Designing a minibinder against a Salinibacter ruber glycosyltransferase

The target is a glycosyltransferase involved in cell wall biosynthesis, from Salinibacter ruber.

Target sequence: MAKEARKSLLLSDARIEVIPNGLDPETFRLRDTEGISSAMEIPEDHRVILFLASSTRQRRKGFDLLDEALSELRAERTTLVSIGGESPEFHAPQPHVHLGSMKSDLLLSVFYSLADVFVIPSRQDNLPNTVLESMACGTPVVGFKTGGIPDMVRPGETGWLAEGEDVRELRNALESALEDDAERRRRGKRCRTVVENEYTLDVQAAGYEKLYGDLLRRQENY

Starting binder: MDREELEKKLKERLEKYGGDDEDEDELEDDINFIFSSLGDELTEEDIEELVQIFLRIRKYRRKK

Backbone model:
């Protein structure tokens, strides 16, 4: 929590302000991933889907929906990489590499950079930092239109969104992301630009300065 | 840290966790190759996590 700024809602006389989360763009950025796929025995022609959750038994994080989507996925040559405390029991046919828990932001940035797609199949998620982290590393996002995810991910620009809990739409979004290399790379580059312009700690600080300035002007009017 | 310092720290941890010579050399080369550009940013905690990640991957592969 101390390593990243959080979007906060400040209640002031029934006024609600939304300040976007900020992150350090020097920590989360596109990293050189040469050789990592070989070291993990991922075939060089495979696309990598990244999934993060502390436990696959949390219905909120949607591993079951992802597993179901991947079971009938028509995109060939795909490997799933997962980060979290428990290795998922994955019934879909794709090769699967589980990295365990990961607290290092540096190492996270490397594996976000390795991934072709970051998938967040959450049934419920407020403003997940993992979306911003993936975007900062240039990795487009596939997820559900739930919680704060639609505020961060822009279909056609920075990723793909499916209707909440719609496995068929999730599968179609994953297939679209995996099958069009040029479009995927284009949206990934756009992800980094959006983060730099809208989601850095400097941008968050400017938002807080504006809010505090507005609150002080209200005091002066009393 | 430079490449020589990183290599030393990796060998120390791999020996701590009981790999054999051939596995240690292969794993060490993979880690060094992958993360040589990150040496200035790596902490002791990062090195520990990196070693644990690759030991987990290697152990998984051997079960196949």
């Amino acid at each position: 929590m101390a390593k990243e700024a959080r979007k906060s809602l400040l209640l002031s006389d029934a006024r609600i302000e939304v300040i976007p989360n900020g992150l350090d763009p020097e920590t989360f950025r596109l990293r050189d991933t040469e050789g990592i796929s070989s070291a993990m025995e991922i075939p060089e022609d495979h696309r990598v889907i990244l999934f993060l959750a502390s436990s696959t038994r949390q219905r909120r994080k949607g591993f079951d929906l992802l597993d179901e989507a991947l079971s009938e996925l028509r995109a060939e040559r795909t490997t799933l990489v997962s980060i979290g405390g428990e290795s998922p029991e994955f019934h879909a046919p794709q090769p699967h590499v589980h990295l365990g828990s990961m607290k290092s932001d540096l190492l996270l940035s490397v594996f976000y950079s390795l991934a072709d797609v970051f998938v967040i199949p959450s049934r419920q998620d407020n403003l997940p930092n993992t979306v911003l982290e993936s975007m900062a590393c240039g990795t487009p996002v596939v997820g559900f239109k739930t919680g704060g995810i639609p505020d961060m991910v822009r279909p056609g620009e920075t990723g793909w969104l499916a209707e909440g809990e719609d496995v068929r739409e999730l599968r179609n979004a994953l297939e679209s992301a995996l099958e069009d290399d040029a479009e995927r790379r284009r949206r990934g580059k756009r992800c980094r630009t959006v983060v730099e312009n809208e989601y850095t700690l400097d941008v968050q600080a400017a938002g807080y300065e504006k809010l505090y300035g507005d609150l002080l002007r209200r005091q002066e009017n009393y | 840290m430079d490449r020589e310092e990183l290599e030393k720290k990796l060998k120390e941890r791999l020996e701590k966790y009981g790999g054999d010579d051939e596995d240690e050399d292969e794993l060490e080369d993979d880690i060094n190759f992958i993360f040589s550009s990150l040496g200035d940013e790596l902490t002791e905690e990062d090195i520990e996590e990196l070693v644990q990640i690759f030991l987990r991957i290697r152990k998984y592969r051997r079960k196949k």

All structures and binding outcomes here are computed predictions, with no experimental measurement behind them.

The first step combines D30G and R56M. Asp30, in the binder's second helix, rests against target Ala39, while Arg56, in the third helix, lies along target Leu99 and Gly100 and hydrogen-bonds to the Leu99 backbone. For this binder, the pair is predicted to hinder binding. Gly30 makes no lasting contact, and Met56 still touches Leu99 but loses the hydrogen bond. Either loss could matter, as could glycine's tendency to loosen a helix. The starting design remains the running best.

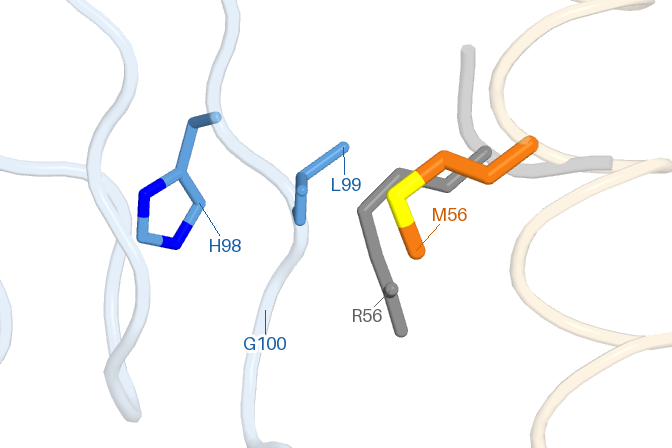
R56M beside target His98, Leu99 and Gly100, with the old side chain in gray, the new one in orange and target residues in blue. The close-ups each come from a single predicted structure, whose polar contacts are dashed; only those that persist from model to model count as bonds in the text.

Next comes E49F. Glu49, in the binder's third helix, sits against the target's Met102 to Ser104 loop and hydrogen-bonds to the backbone of Lys103 and Ser104. Modelled binding suffers badly, and the mutation is dropped. No reliable bound arrangement emerges, so there are no new contacts to inspect. A carboxylate can accept hydrogen bonds from backbone NH groups and a phenyl ring cannot replace it, which may explain the damage.

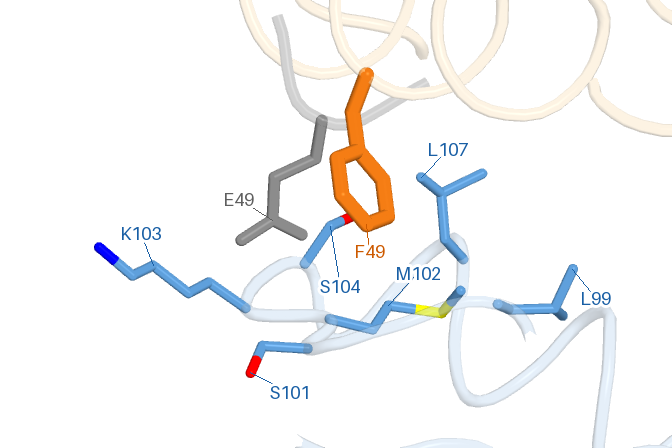
E49F with target Leu99, Ser101 to Ser104, and Leu107.

R61K changes a residue near the end of the binder's third helix, where Arg61 leans on target Glu41 and forms a salt bridge with it. If tested, it should come out about level with the running best. Lysine keeps both the packing and the salt bridge, so the two positive side chains seem interchangeable here. Arg61 stays.

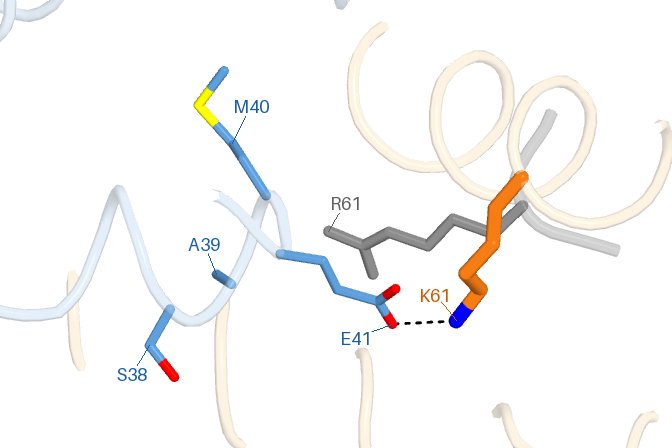
R61K with target Ser38, Ala39, Met40 and Glu41.

F35R replaces a ring on the binder's second helix that contacts Leu107 and Val110 on a target helix. This mutation is predicted to hinder binding and is set aside. Arg35 finds no stable partner, and the neighboring binder Ile34 loses touch with target Gly35 and Ile36. A charged group is probably a poor match for this hydrophobic patch.

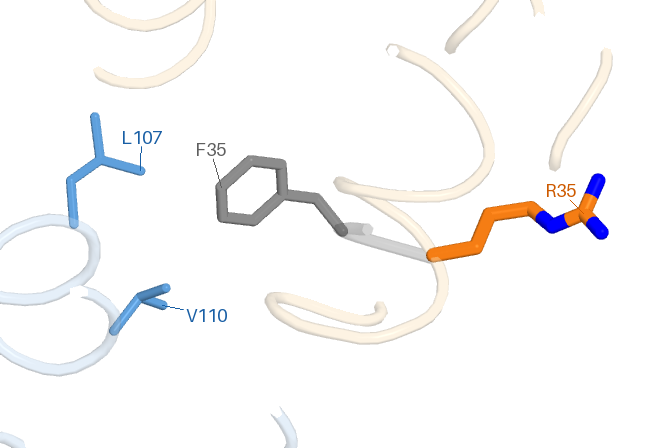
F35R with target Leu107 and Val110.

F35L puts a smaller hydrophobic residue in place of the same ring, over target Leu107 and Val110. In the computed comparison, it neither helps nor hurts binding, and Phe35 is retained. Leu35 has no steady contact either, though binder Phe54 picks up target Met40. The ring's contacts therefore look dispensable, suggesting that arginine's problem was more its charge than the missing ring.

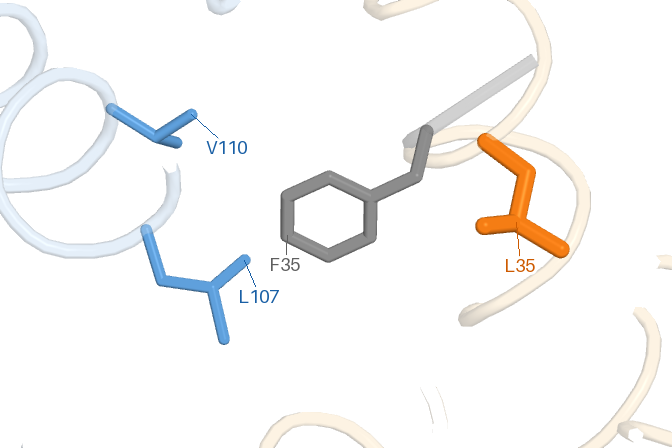
F35L with target Leu107 and Val110.

D46M and I57Y arrive together, both in the binder's third helix. Asp46 hydrogen-bonds to target Ser104, and Ile57 fits against target Met40 and Leu99. This design is expected to fall far behind the running best and is discarded. The model cannot place it on the target with confidence. Methionine gives up a good hydrogen-bonding group and tyrosine may crowd the isoleucine's site, but their effects cannot be separated.

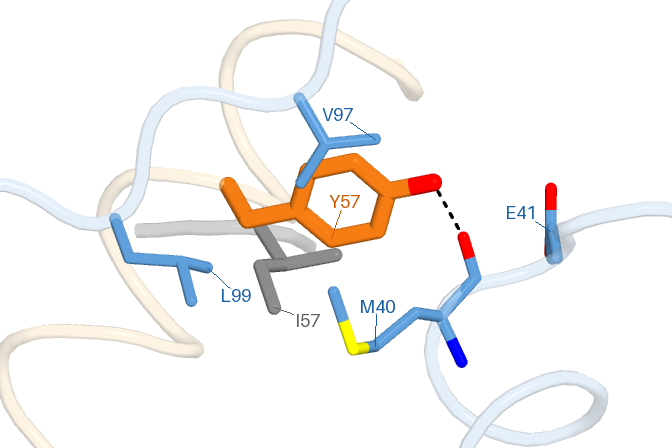
I57Y with target Met40, Glu41, Val97 and Leu99.

The next step pairs F35M with D46Q, changing the ring on target Leu107 and Val110 and the aspartate bonded to target Ser104. Together they are predicted to hinder binding severely, so neither is kept. Gln46 preserves the hydrogen bond, while Met35 holds no regular contact. Position 46 may need aspartate's charge or shorter reach, but the contacts do not explain so large a drop.

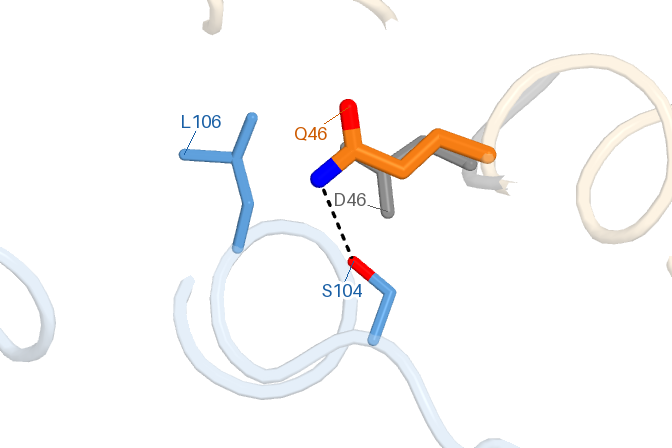
D46Q with target Ser104 and Leu106.

D30Q and Y60Q introduce glutamines into the binder's second and third helices. Asp30 rests on target Ala39, and Tyr60 only grazes target His96. Evaluated computationally, the pair helps binding, and this design becomes the running best. Gln30 just brushes Ala39, but Gln60 settles against target His98 and hydrogen-bonds to its backbone, while binder Ile53 gains target Phe111. An amide suits the exposed backbone of a strand, making Gln60 a plausible contributor, although neither mutation is tried alone.

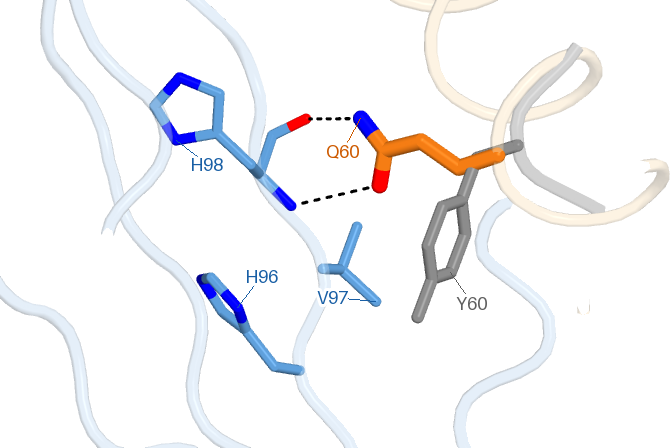
Y60Q with target His96, Val97 and His98.

On this new background, F54R replaces a ring in the binder's third helix that contacts target Ala39. It should come out behind the running best, and Phe54 stays. Arg54 forms a salt bridge with target Glu41, while binder Ile53 trades target Phe111 for Met40. The charge pair apparently does not repay the loss of a hydrophobic ring, which may also support the binder's own fold.

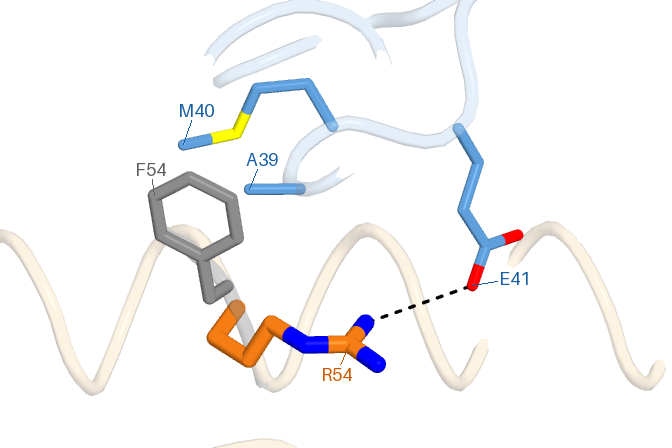
F54R with target Ala39, Met40 and Glu41.

E41M alters the binder's own Glu41, in its second helix, which forms salt bridges with target Arg29 and Arg31 and touches target Leu106. The mutation is predicted to be roughly binding-neutral and is not adopted. Met41 keeps the Leu106 contact without the salt bridges. Those bridges may be worth little, as is common where water competes for charged groups.

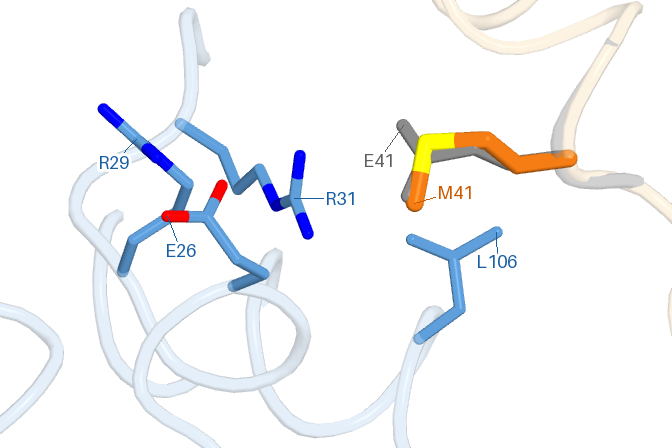
Binder mutation E41M with target Glu26, Arg29, Arg31 and Leu106.

L42F enlarges a residue in the loop between the binder's second and third helices, where Leu42 sits against target Leu106. Computed binding gets worse, so leucine stays. Phe42 only skims target Leu106 and Leu107, and binder Gln60 loses its packing against target His98. The rigid ring seems to fit less well and may nudge the whole binder.

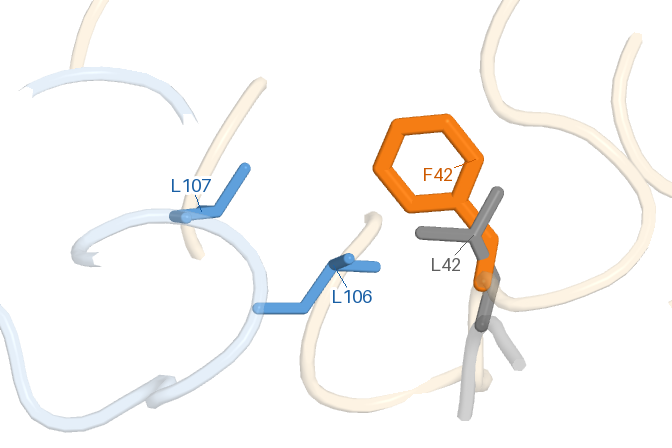
L42F with target Leu106 and Leu107.

F35V is now combined with E49F. In the running best, binder Phe35 touches target Ile36, and Glu49 still bonds to the backbone of target Lys103 and Ser104. If tested, the pair should land far behind the running best, and it is rejected. The binder docks differently, with Val35 on target Leu106 and Phe49 lacking any steady partner. Since E49F alone was very damaging earlier, it is the likelier cause.

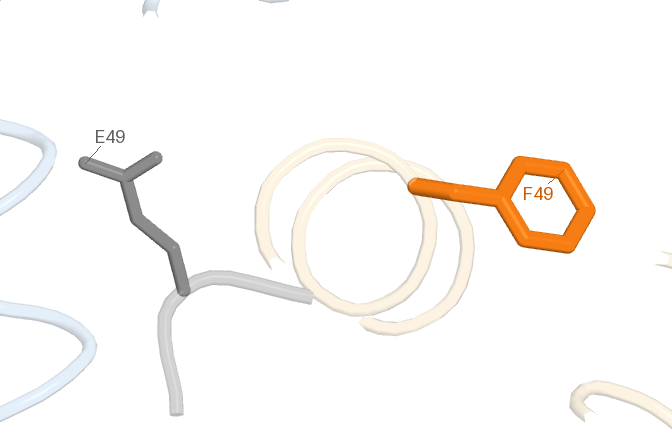
E49F with the old binder overlaid on the new pose, and no target residue near enough to draw.

I34K and F35L change neighbors in the binder's second helix. Ile34 lies against target Gly35 and Ile36, and Phe35 also meets Ile36. For this binder, the predicted result is a large loss of binding, and both are dropped. Lys34 retains only Ile36, Leu35 has no lasting contact, and binder Glu26 comes close to the like-charged target Glu41. F35L was neutral on the starting design, so suspicion falls on the lysine, which puts charge against a hydrophobic surface, though the background has since changed.

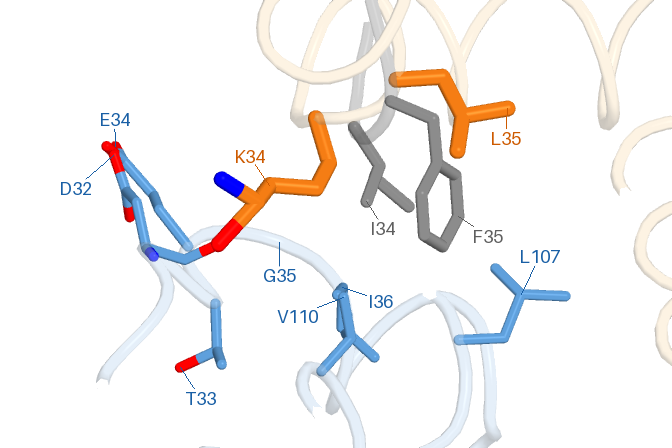
I34K and F35L with target Asp32 to Ile36, Leu107 and Val110.

R61I returns to the binder arginine that leans on target Glu41 and pairs with its charge. Binding is predicted to improve, and the mutation joins Gln30 and Gln60 in the running best. Ile61 gives up the salt bridge but packs against both Met40 and Glu41 of the target. Lysine merely matched arginine here, so hydrophobic contact with Met40 appears more valuable than either charge pair.

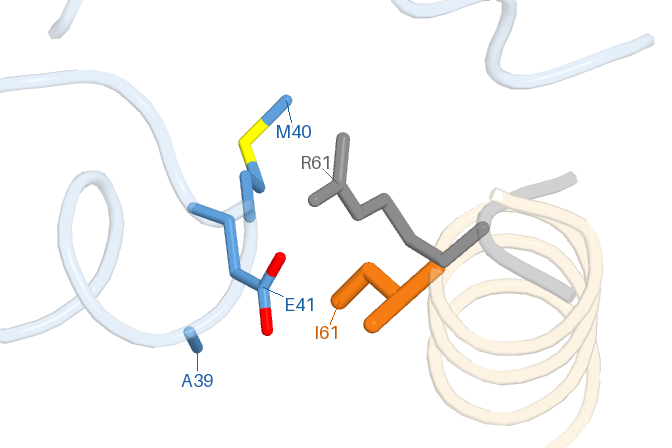
R61I with target Ala39, Met40 and Glu41.

E49R reverses the charge of binder Glu49, which now touches target Met102, Lys103 and Leu107 and keeps its backbone bonds to Lys103 and Ser104. This variant should trail the running best by a wide margin and is not kept. Arg49 bonds instead to the backbone of target Leu99 and Ser101, and binder Ile61 loses target Met40. Arginine donates hydrogen bonds where glutamate accepts them. Like phenylalanine, it probably cannot satisfy the loop that glutamate holds.

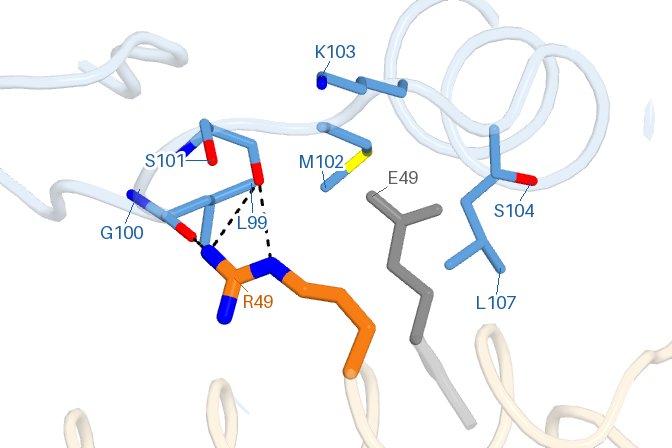
E49R with target Leu99 to Ser104 and Leu107.

F54R is tried again, now with Ile61 present and binder Phe54 making no consistent target contact. The prediction is that it strongly hinders binding, so Phe54 remains. Arg54 bonds to the backbone of target Ala39 and pairs with target Glu41, yet binder Leu42 loses target Leu106 and Ile61 loses target Met40. A residue can evidently matter without touching the target, perhaps by keeping its neighbors in position.

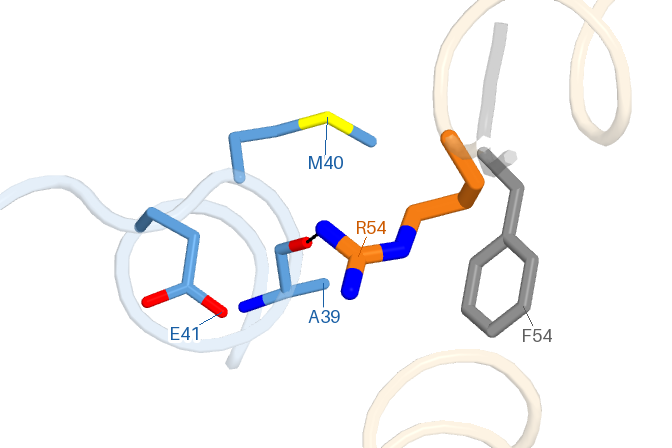
F54R with target Ala39, Met40 and Glu41.

S37L enlarges a serine in the binder's second helix that hardly reaches target Asp32. In the model it hurts binding, and the serine is kept. Leu37 gains contact with target Ile36, but binder Ile61 again loses target Met40. The added bulk may shift the binder, gaining contact in one place at a cost in another.

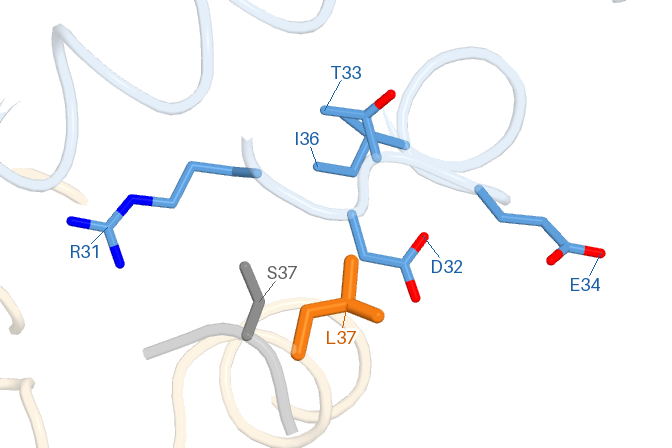
S37L with target Arg31 to Glu34 and Ile36.

E45D shortens Glu45, which sits early in the binder's third helix and has no regular target partner. It should come out about even with the running best and is not carried forward. Asp45 also stays clear of the target, as suits a conservative change outside the interface. Binder Ile61 loses target Met40 here too, so that loss alone cannot explain the preceding setbacks.

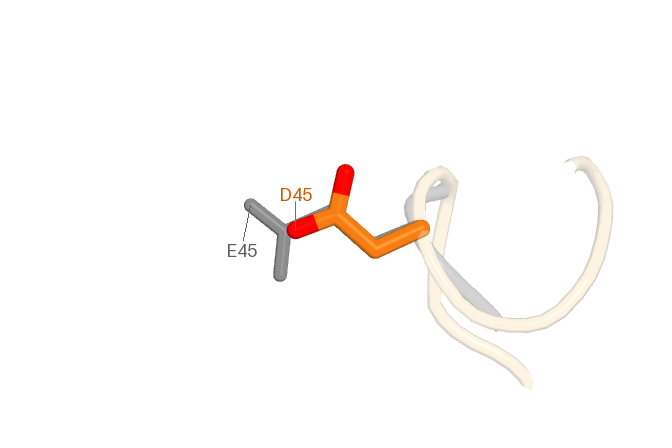
E45D, with no target residue near enough to draw.

The best design overall carries D30Q, Y60Q and R61I. It is predicted to bind far better than the starting design, with a confidently modelled interface.

Final binder: MDREELEKKLKERLEKYGGDDEDEDELEDQINFIFSSLGDELTEEDIEELVQIFLRIRKQIRKK

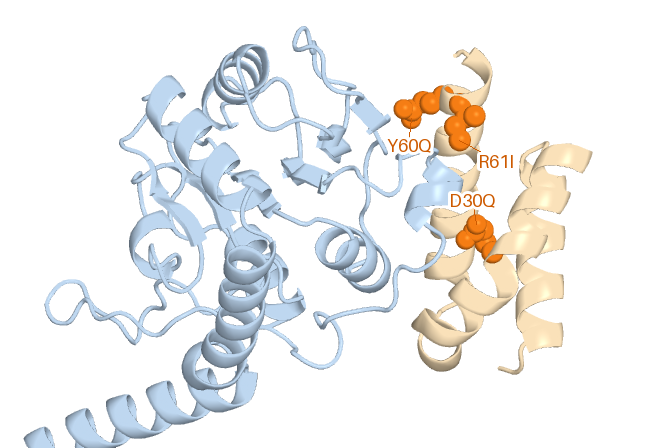
The final complex, with the target in pale blue, the binder in pale orange and side chains that differ from the start as orange spheres.

The predictions favor a binder that grips exposed target backbone with polar side chains. The clearest case is glutamate at position 49, bonded to target Lys103 and Ser104, where both a ring and a positive charge fare very badly. Binder Asp46 at target Ser104, Arg56 at Leu99 and Ser101, and Gln60 at His98 extend this pattern, though each is changed only alongside another mutation.

Around these bonds, the predictions favor medium-sized hydrophobic residues. Binder Leu38, Leu42 and Leu50 cover the target's Leu106, Leu107 and Val110 patch, Ile53 meets target Met102, Ile57 meets Met40 and Leu99, and Ile61 adds to the cover on Met40. Binder Phe33 lies along the target's Asp32 to Ile36 stretch, and Phe54 is worth keeping even without direct contact. The changes to avoid are positive charge at binder positions 35, 54 and probably 34, and extra bulk at 37 or 42. Salt bridges to target Arg29, Arg31 or Glu41 appear to add little to predicted binding and are a poor trade for hydrophobic fit.